# Side-chain swaps in a minibinder against an anti-sigma factor antagonist

A glycine, lacking any side chain, left an open spot on a helix of the target, an anti-sigma factor antagonist from Thermotogota. Hydrophobic residues and lysines made up much of the surrounding site.

Target sequence: MLKVNEENGWSIVHMQDELDMSNSNQFKEEVIRVLIENGKTHVALDFSSLEYIDSSGLGTVVSLHKRCKMNGGKLVIFGISQTLLKLFKLTSLDKALNLYEHKEAVFGSGKQ

Starting 70-residue minibinder: SEEEEELLEELMEIFREIIKGFPDEELEAFEEILEELLEEAREEGDEEGAELYRAMKEQIEEVREERRSQ

The predicted pose of the binder on its target:
Amino acid sequence: MLKVNEENGWSIVHMQDELDMSNSNQFKEEVIRVLIENGKTHVALDFSSLEYIDSSGLGTVVSLHKRCKMNGGKLVIFGISQTLLKLFKLTSLDKALNLYEHKEAVFGSGKQ
Amino acid sequence: SEEEEELLEELMEIFREIIKGFPDEELEAFEEILEELLEEAREEGDEEGAELYRAMKEQIEEVREERRSQ
């Protein structure tokens, strides 16, 4: 079950400790069904508890980014660990995606 | 330089291993991302970035081509 709360116009999705081949497709389908298909197209992924992501997880993030954008919304990520940030940099996803240090930065993104 | 070329090749091997786990739809989405990054790099005169994104797009195209030939 998706852990979501609504705050300041964002649907904040609290990630578990891993996003990998075992759960990434189900996670993607739940975000699409529960949020995007219900008009919740501004999605913030809370990576604060995320300790591990593999290629399936990265692909899911890429897919959700495109899905939010296609629906007039936006995908952002906050709370990413330094270890995982290195992986995002290797794939240039740090340049492509909207990464923030913490939640408050997401709400203040217009002041960057 | 020969050292920069070797580093780029090593990075592309790592990148290829990562994207080999992507389904076709996600490869397409990533290619679109890389096209946008490439375009931005060209507008900004970031030739190193443009070279990187072009090489990454080539890896995606190769993976997709391999899947089509099966």

The binder's loop residue F22 and second-helix residue E26 lay against that glycine, G59, while its first and third helices reached target L90, T91 and S92. All structures and effects described here were computed, and none was measured experimentally. Each trial was built on the running best and compared with it.

## E32D/E36R/L52R

With E32D/E36R/L52R, predicted binding was greatly reduced. The shorter D32 kept the salt bridge to target K66, but R36 replaced the bridge to target K69 with a close approach of like charges. R52 grazed target S92, as leucine had, and also K95. Repulsion was a plausible cause, although no swap was isolated.

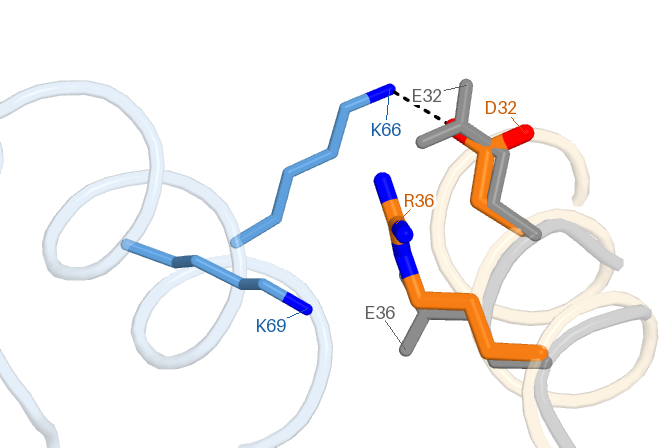
E36R and E32D beside target K66 and K69, with old side chains gray, new ones orange and target residues blue. Throughout, dashed lines are the polar contacts of just the one model drawn; the text follows the consensus of the predictions, so the two can differ.

## E26R/A29L/L37F

The predicted effect of E26R/A29L/L37F was strongly negative. Previously, E26 had paired with target K28, A29 had lain against target K66, and L37 against target K95 and A96. The variant could not be placed reliably, perhaps because of the reversed charge or the added bulk.

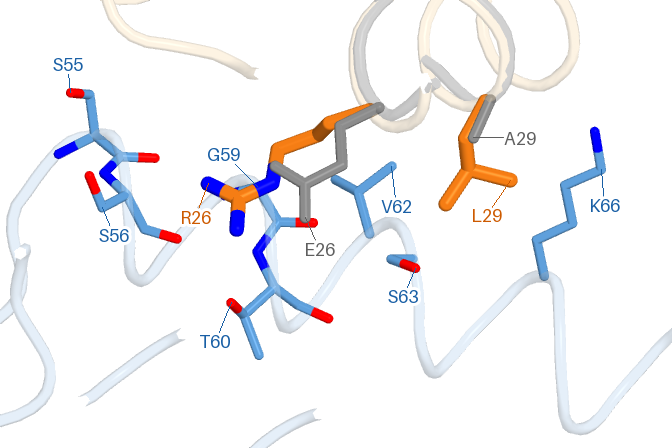
E26R and A29L, overlaid on the earlier pose, near target G59, S63 and K66.

## E4K/D24P/E39A

E4K/D24P/E39A improved predicted binding and became the running best. None of these positions touched the target consistently, before or after. Elsewhere, binder E32 gained packing against target K66, and E26 lost it with target S63. Proline may have steadied the start of the second helix, but the contacts offered no clear explanation.

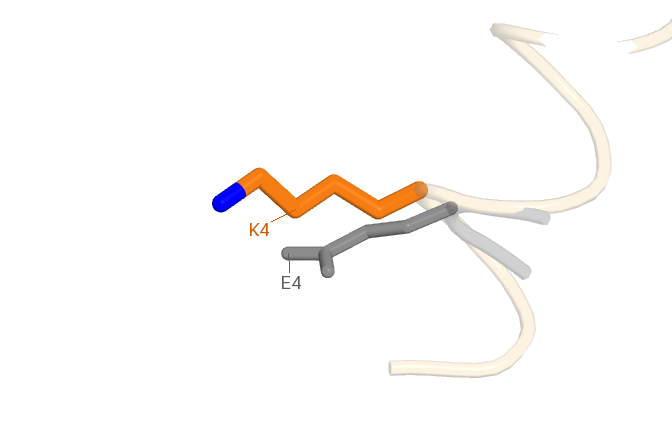
E4K, with no target residue close enough to draw.

## F30W

F30W sharply reduced predicted binding. The phenylalanine had nestled against target V62, T91 and L93, whereas the tryptophan variant had no dependable placement. The larger indole ring probably exceeded the space in this mostly nonpolar patch.

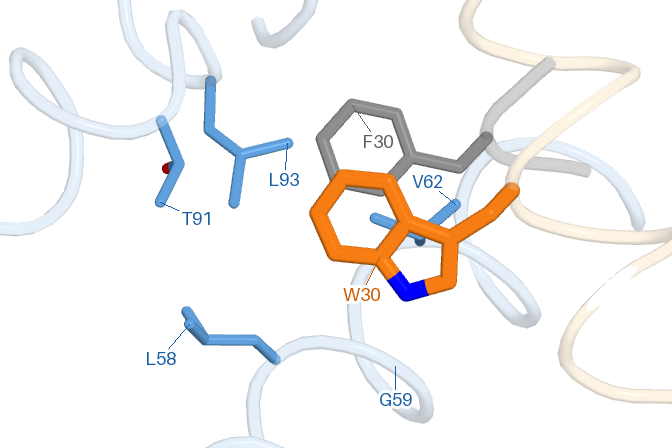
F30W among target L58, G59, V62, T91 and L93.

## A29D/F30H/I33V

For A29D/F30H/I33V, the predicted effect was strongly negative. The binder adopted a different pose, in which D29 lost alanine's contact with target K66. H30 left phenylalanine's patch to lie against target L90 and hydrogen-bond to its backbone. V33 merely brushed that leucine, whereas isoleucine had engaged target V62 and H65.

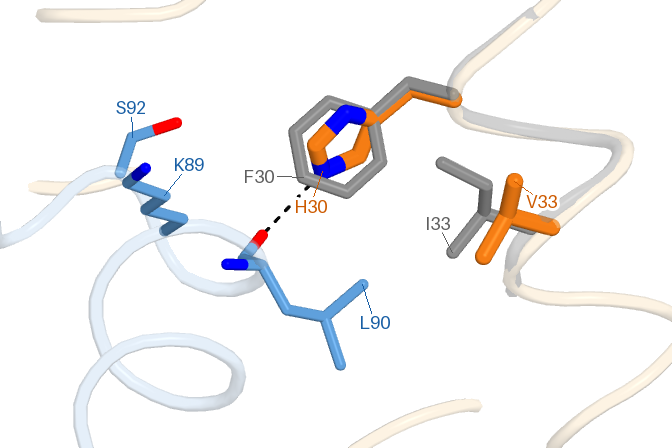
F30H and I33V near target K89, L90 and S92, with the old binder overlaid on the new pose.

## F30H

F30H alone greatly reduced predicted binding. The pose again changed, and a hydrogen bond to the backbone of target L90 replaced phenylalanine's packing. This swap thus sufficed to disrupt the modelled interface. Alongside F30W, it suggested that both ring size and hydrophobicity mattered.

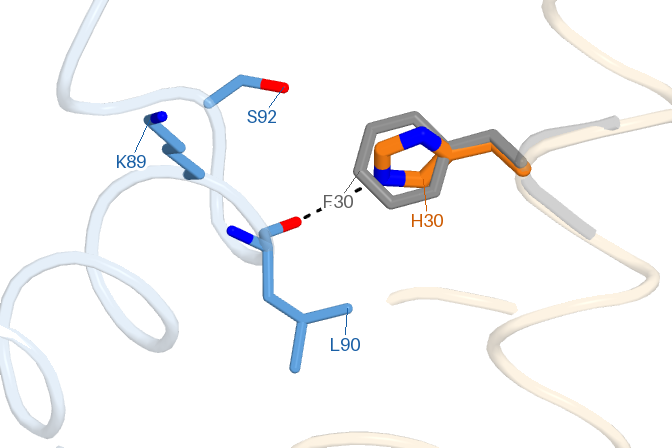
F30H near target K89, L90 and S92, with the old binder superimposed on the new pose.

## F30L/E32Q/I33L

Under F30L/E32Q/I33L, predicted binding fell steeply, and no trustworthy pose emerged. The swaps removed the ring beside target T91 and L93, neutralized the partner of target K66, and reshaped the side chain against target V62 and H65. Their contributions could not be separated.

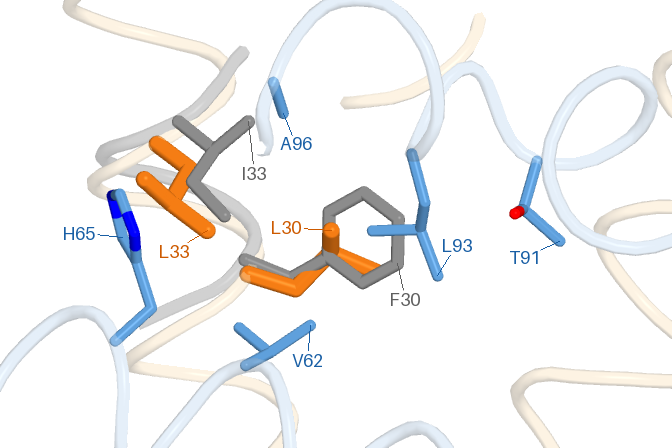
I33L and F30L among target V62, H65, T91, L93 and A96.

## E32L/E36A/L52E

E32L/E36A/L52E had a strongly negative predicted effect. The glutamates that had paired with target K66 and K69 were gone, and the binder found no reliable position. An acid introduced near target S92 apparently could not make up for them.

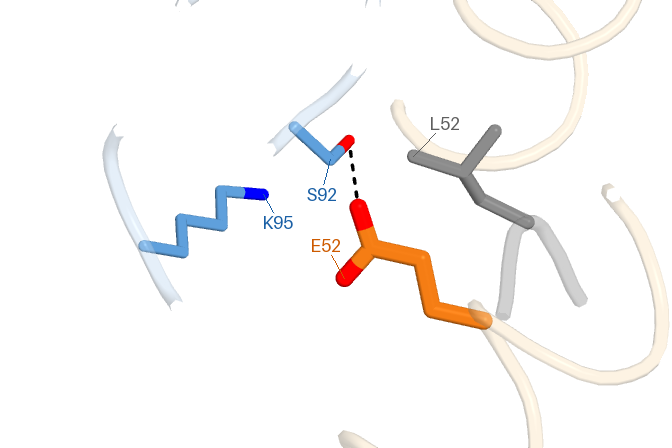
L52E beside target S92 and K95.

## L37M

Predicted binding was greatly reduced by L37M. Methionine rested on target K95 and A96 as leucine had, but binder I33 lost its packing against target V62. Branched leucine may have seated the helix better than flexible methionine, although the contact change was modest for so large an effect.

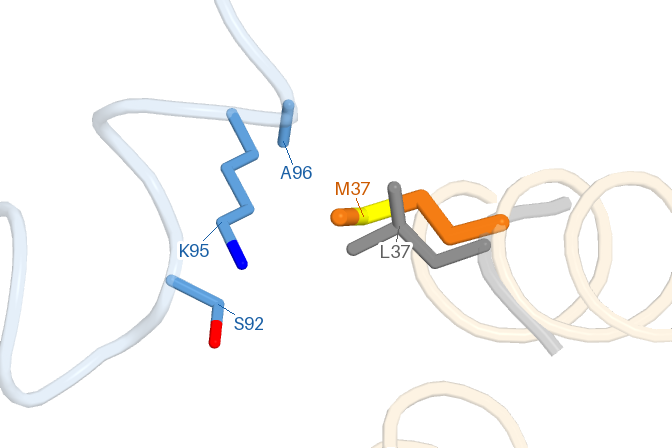
L37M beside target S92, K95 and A96.

## E26N/E28W/F30W

The swaps E26N/E28W/F30W severely reduced predicted binding and left the pose uncertain. N26 lacked the charge that had paired with target K28, and W28 added bulk where binder E28 had only skimmed target K66. F30W, already damaging alone, could have been sufficient.

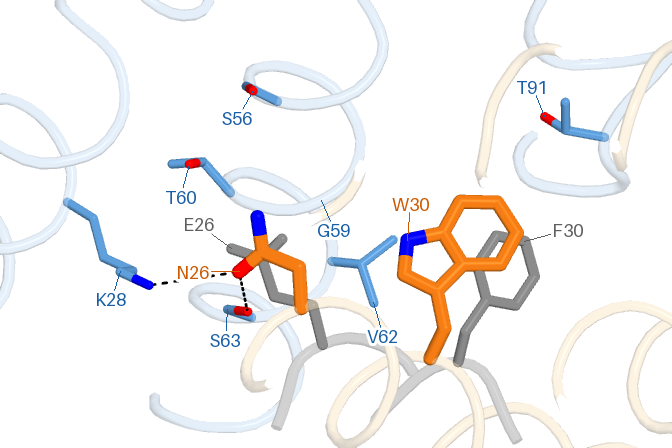
F30W and E26N near target K28, G59, V62 and T91.

## P23K

The predicted effect of P23K was positive, and the swap was carried forward. The loop proline had made no stable contact, while lysine lightly touched target N25 and K28. Binder I18 also gained a backbone hydrogen bond to target S55, so freeing the loop may have mattered more than adding charge.

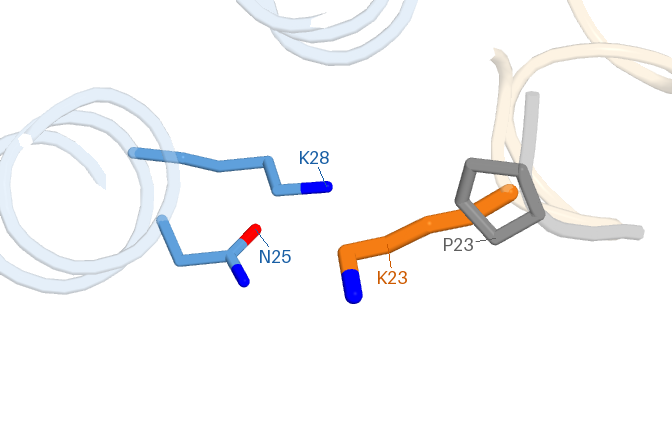
P23K beside target N25 and K28.

## E13K/I33L/E43A

E13K/I33L/E43A improved predicted binding, giving a new running best. L33 kept isoleucine's contacts with target V62 and H65 and also reached A96, while positions 13 and 43 stayed off the interface. Fuller packing was a plausible reason, though the charge changes could have contributed. With F30 and E32 intact, leucine was evidently acceptable here.

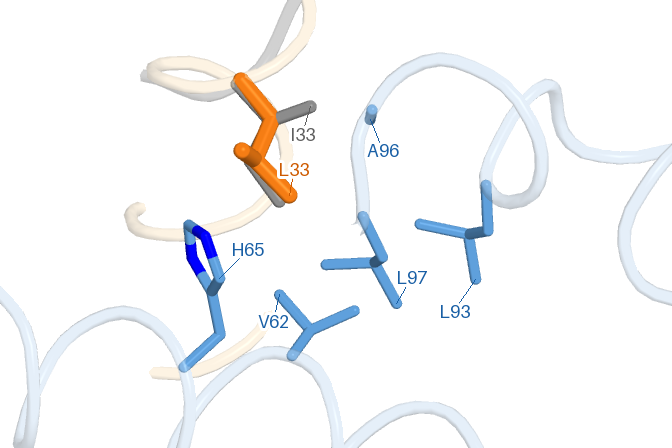
I33L among target V62, H65, L93, A96 and L97.

## L52K

L52K left predicted binding essentially unchanged and was not kept. Lysine, like leucine, only grazed target S92, suggesting a peripheral position.

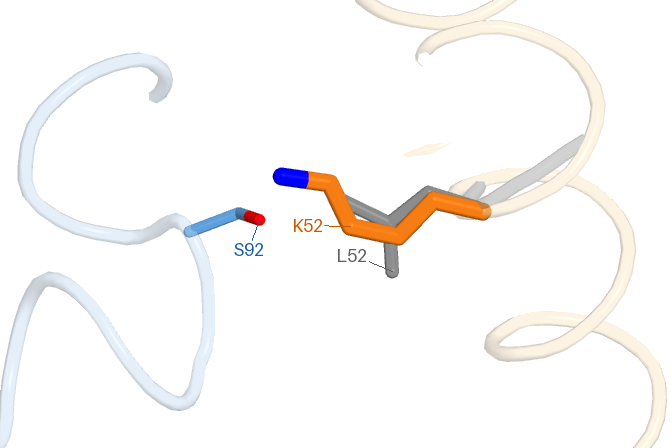
L52K beside target S92.

## E5R/E51A/E65A

The predicted effect of E5R/E51A/E65A was roughly neutral, and the running best stood. Neither the old nor the new side chains, in the first and third helices, engaged the target steadily.

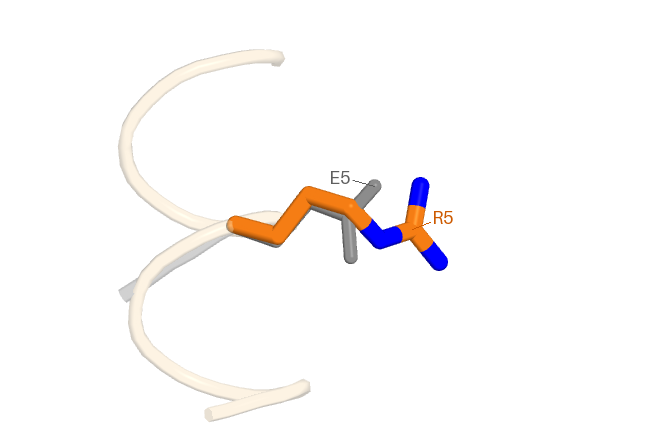
E5R, with no target residue within drawing range.

## F22S/E25F/E26D

After F22S/E25F/E26D, predicted binding was greatly reduced, with no credible pose. F22 had covered target S55, L58 and G59, while E25 and E26 had paired with target K28. Losing the loop's ring, removing one acid and shortening the other could each have contributed.

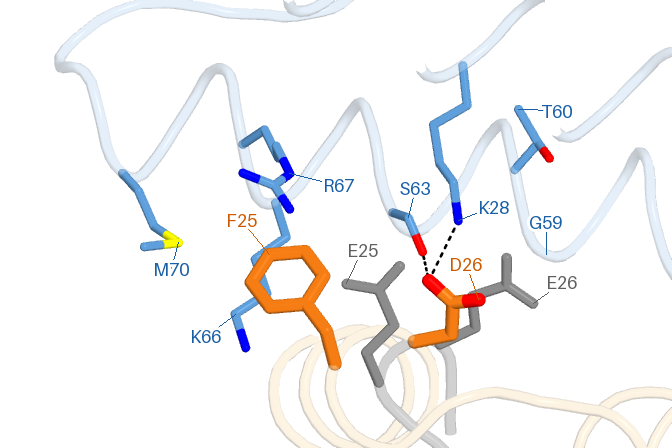
E26D and E25F near target K28, G59, S63 and K66.

## E26H

E26H had a strongly negative predicted effect. Histidine retained contact with target G59 and added S63, but offered target K28 only a hydrogen bond in place of a salt bridge. Binder E25 also lost its bridge to that lysine, and A29 its packing on target V62. The negative charge therefore seemed important.

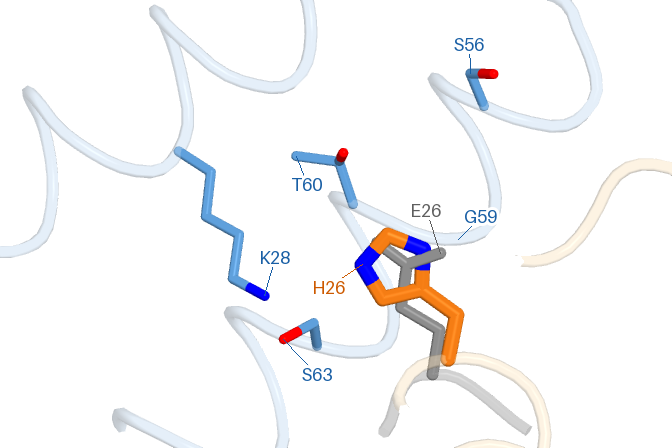
E26H among target K28, S56, G59, T60 and S63.

## E10A/E17K/E35Q

Predicted binding was about the same with E10A/E17K/E35Q, which was set aside. Position 17 skimmed target S55 with either charge, and positions 10 and 35 made no lasting contact. Binder A29 lost its packing on target V62 at little apparent cost.

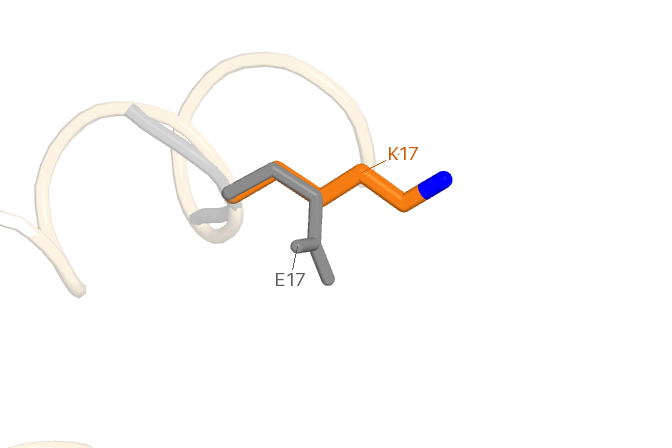
E17K, with no target residue near enough to show.

## E25D/E51A/L52K

E25D/E51A/L52K left predicted binding largely unchanged and was not adopted. D25 gave up the salt bridge to target K28, only brushing it and S63. Position 51 remained out of contact, and position 52 still grazed target S92. The bridge from E25 thus appeared dispensable.

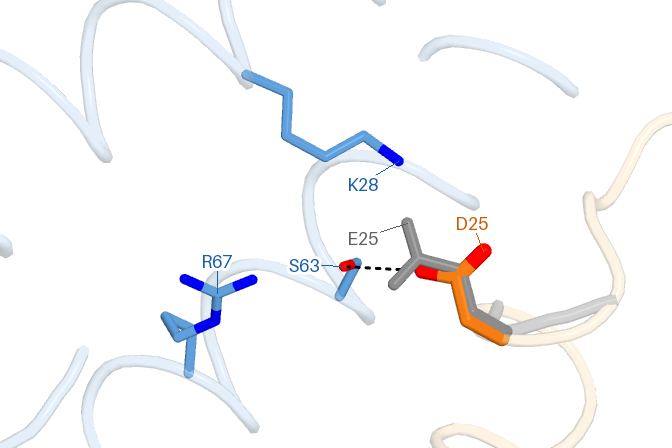
E25D beside target K28, S63 and R67.

## The final design: E4K/E13K/P23K/D24P/I33L/E39A/E43A

The overall best had greatly improved predicted binding relative to the start, and its interface was modelled with confidence.

Final sequence: SEEKEELLEELMKIFREIIKGFKPEELEAFEELLEELLAEARAEGDEEGAELYRAMKEQIEEVREERRSQ

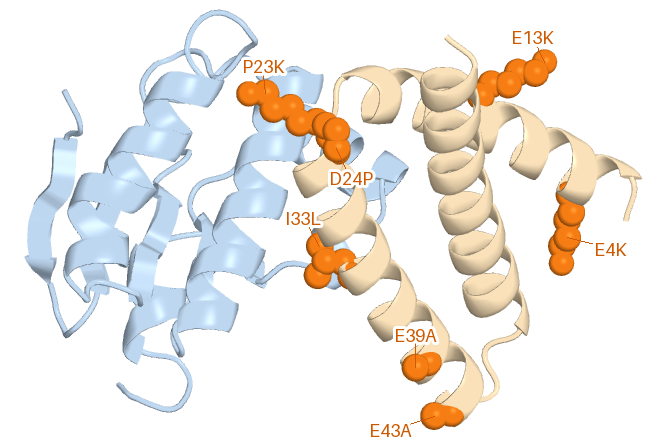
The final complex, with the target pale blue, the binder pale orange and side chains that differ from the start as orange spheres.

The predictions favored a binder with a closely fitted hydrophobic center: phenylalanine at 30 against target T91 and L93, leucine at 33 against target V62, H65 and A96, and leucine at 37 against target K95 and A96. Binder F22 covered the glycine, though it was never varied alone. Binder L11, F15, I18 and M56, all untested, lined target L90 to S92.

Around that center, the predictions favored acids facing the target's lysines: glutamate at 26 for K28 and, on evidence from combined swaps only, acids at 32 and 36 for K66 and K69. Lysine was preferred to proline at loop position 23, finally hydrogen-bonding to target N25 despite the like charge of nearby K28. The changes to avoid were a larger or more polar ring at 30, methionine at 37, and removal or reversal of the charges at 26, 32 and 36.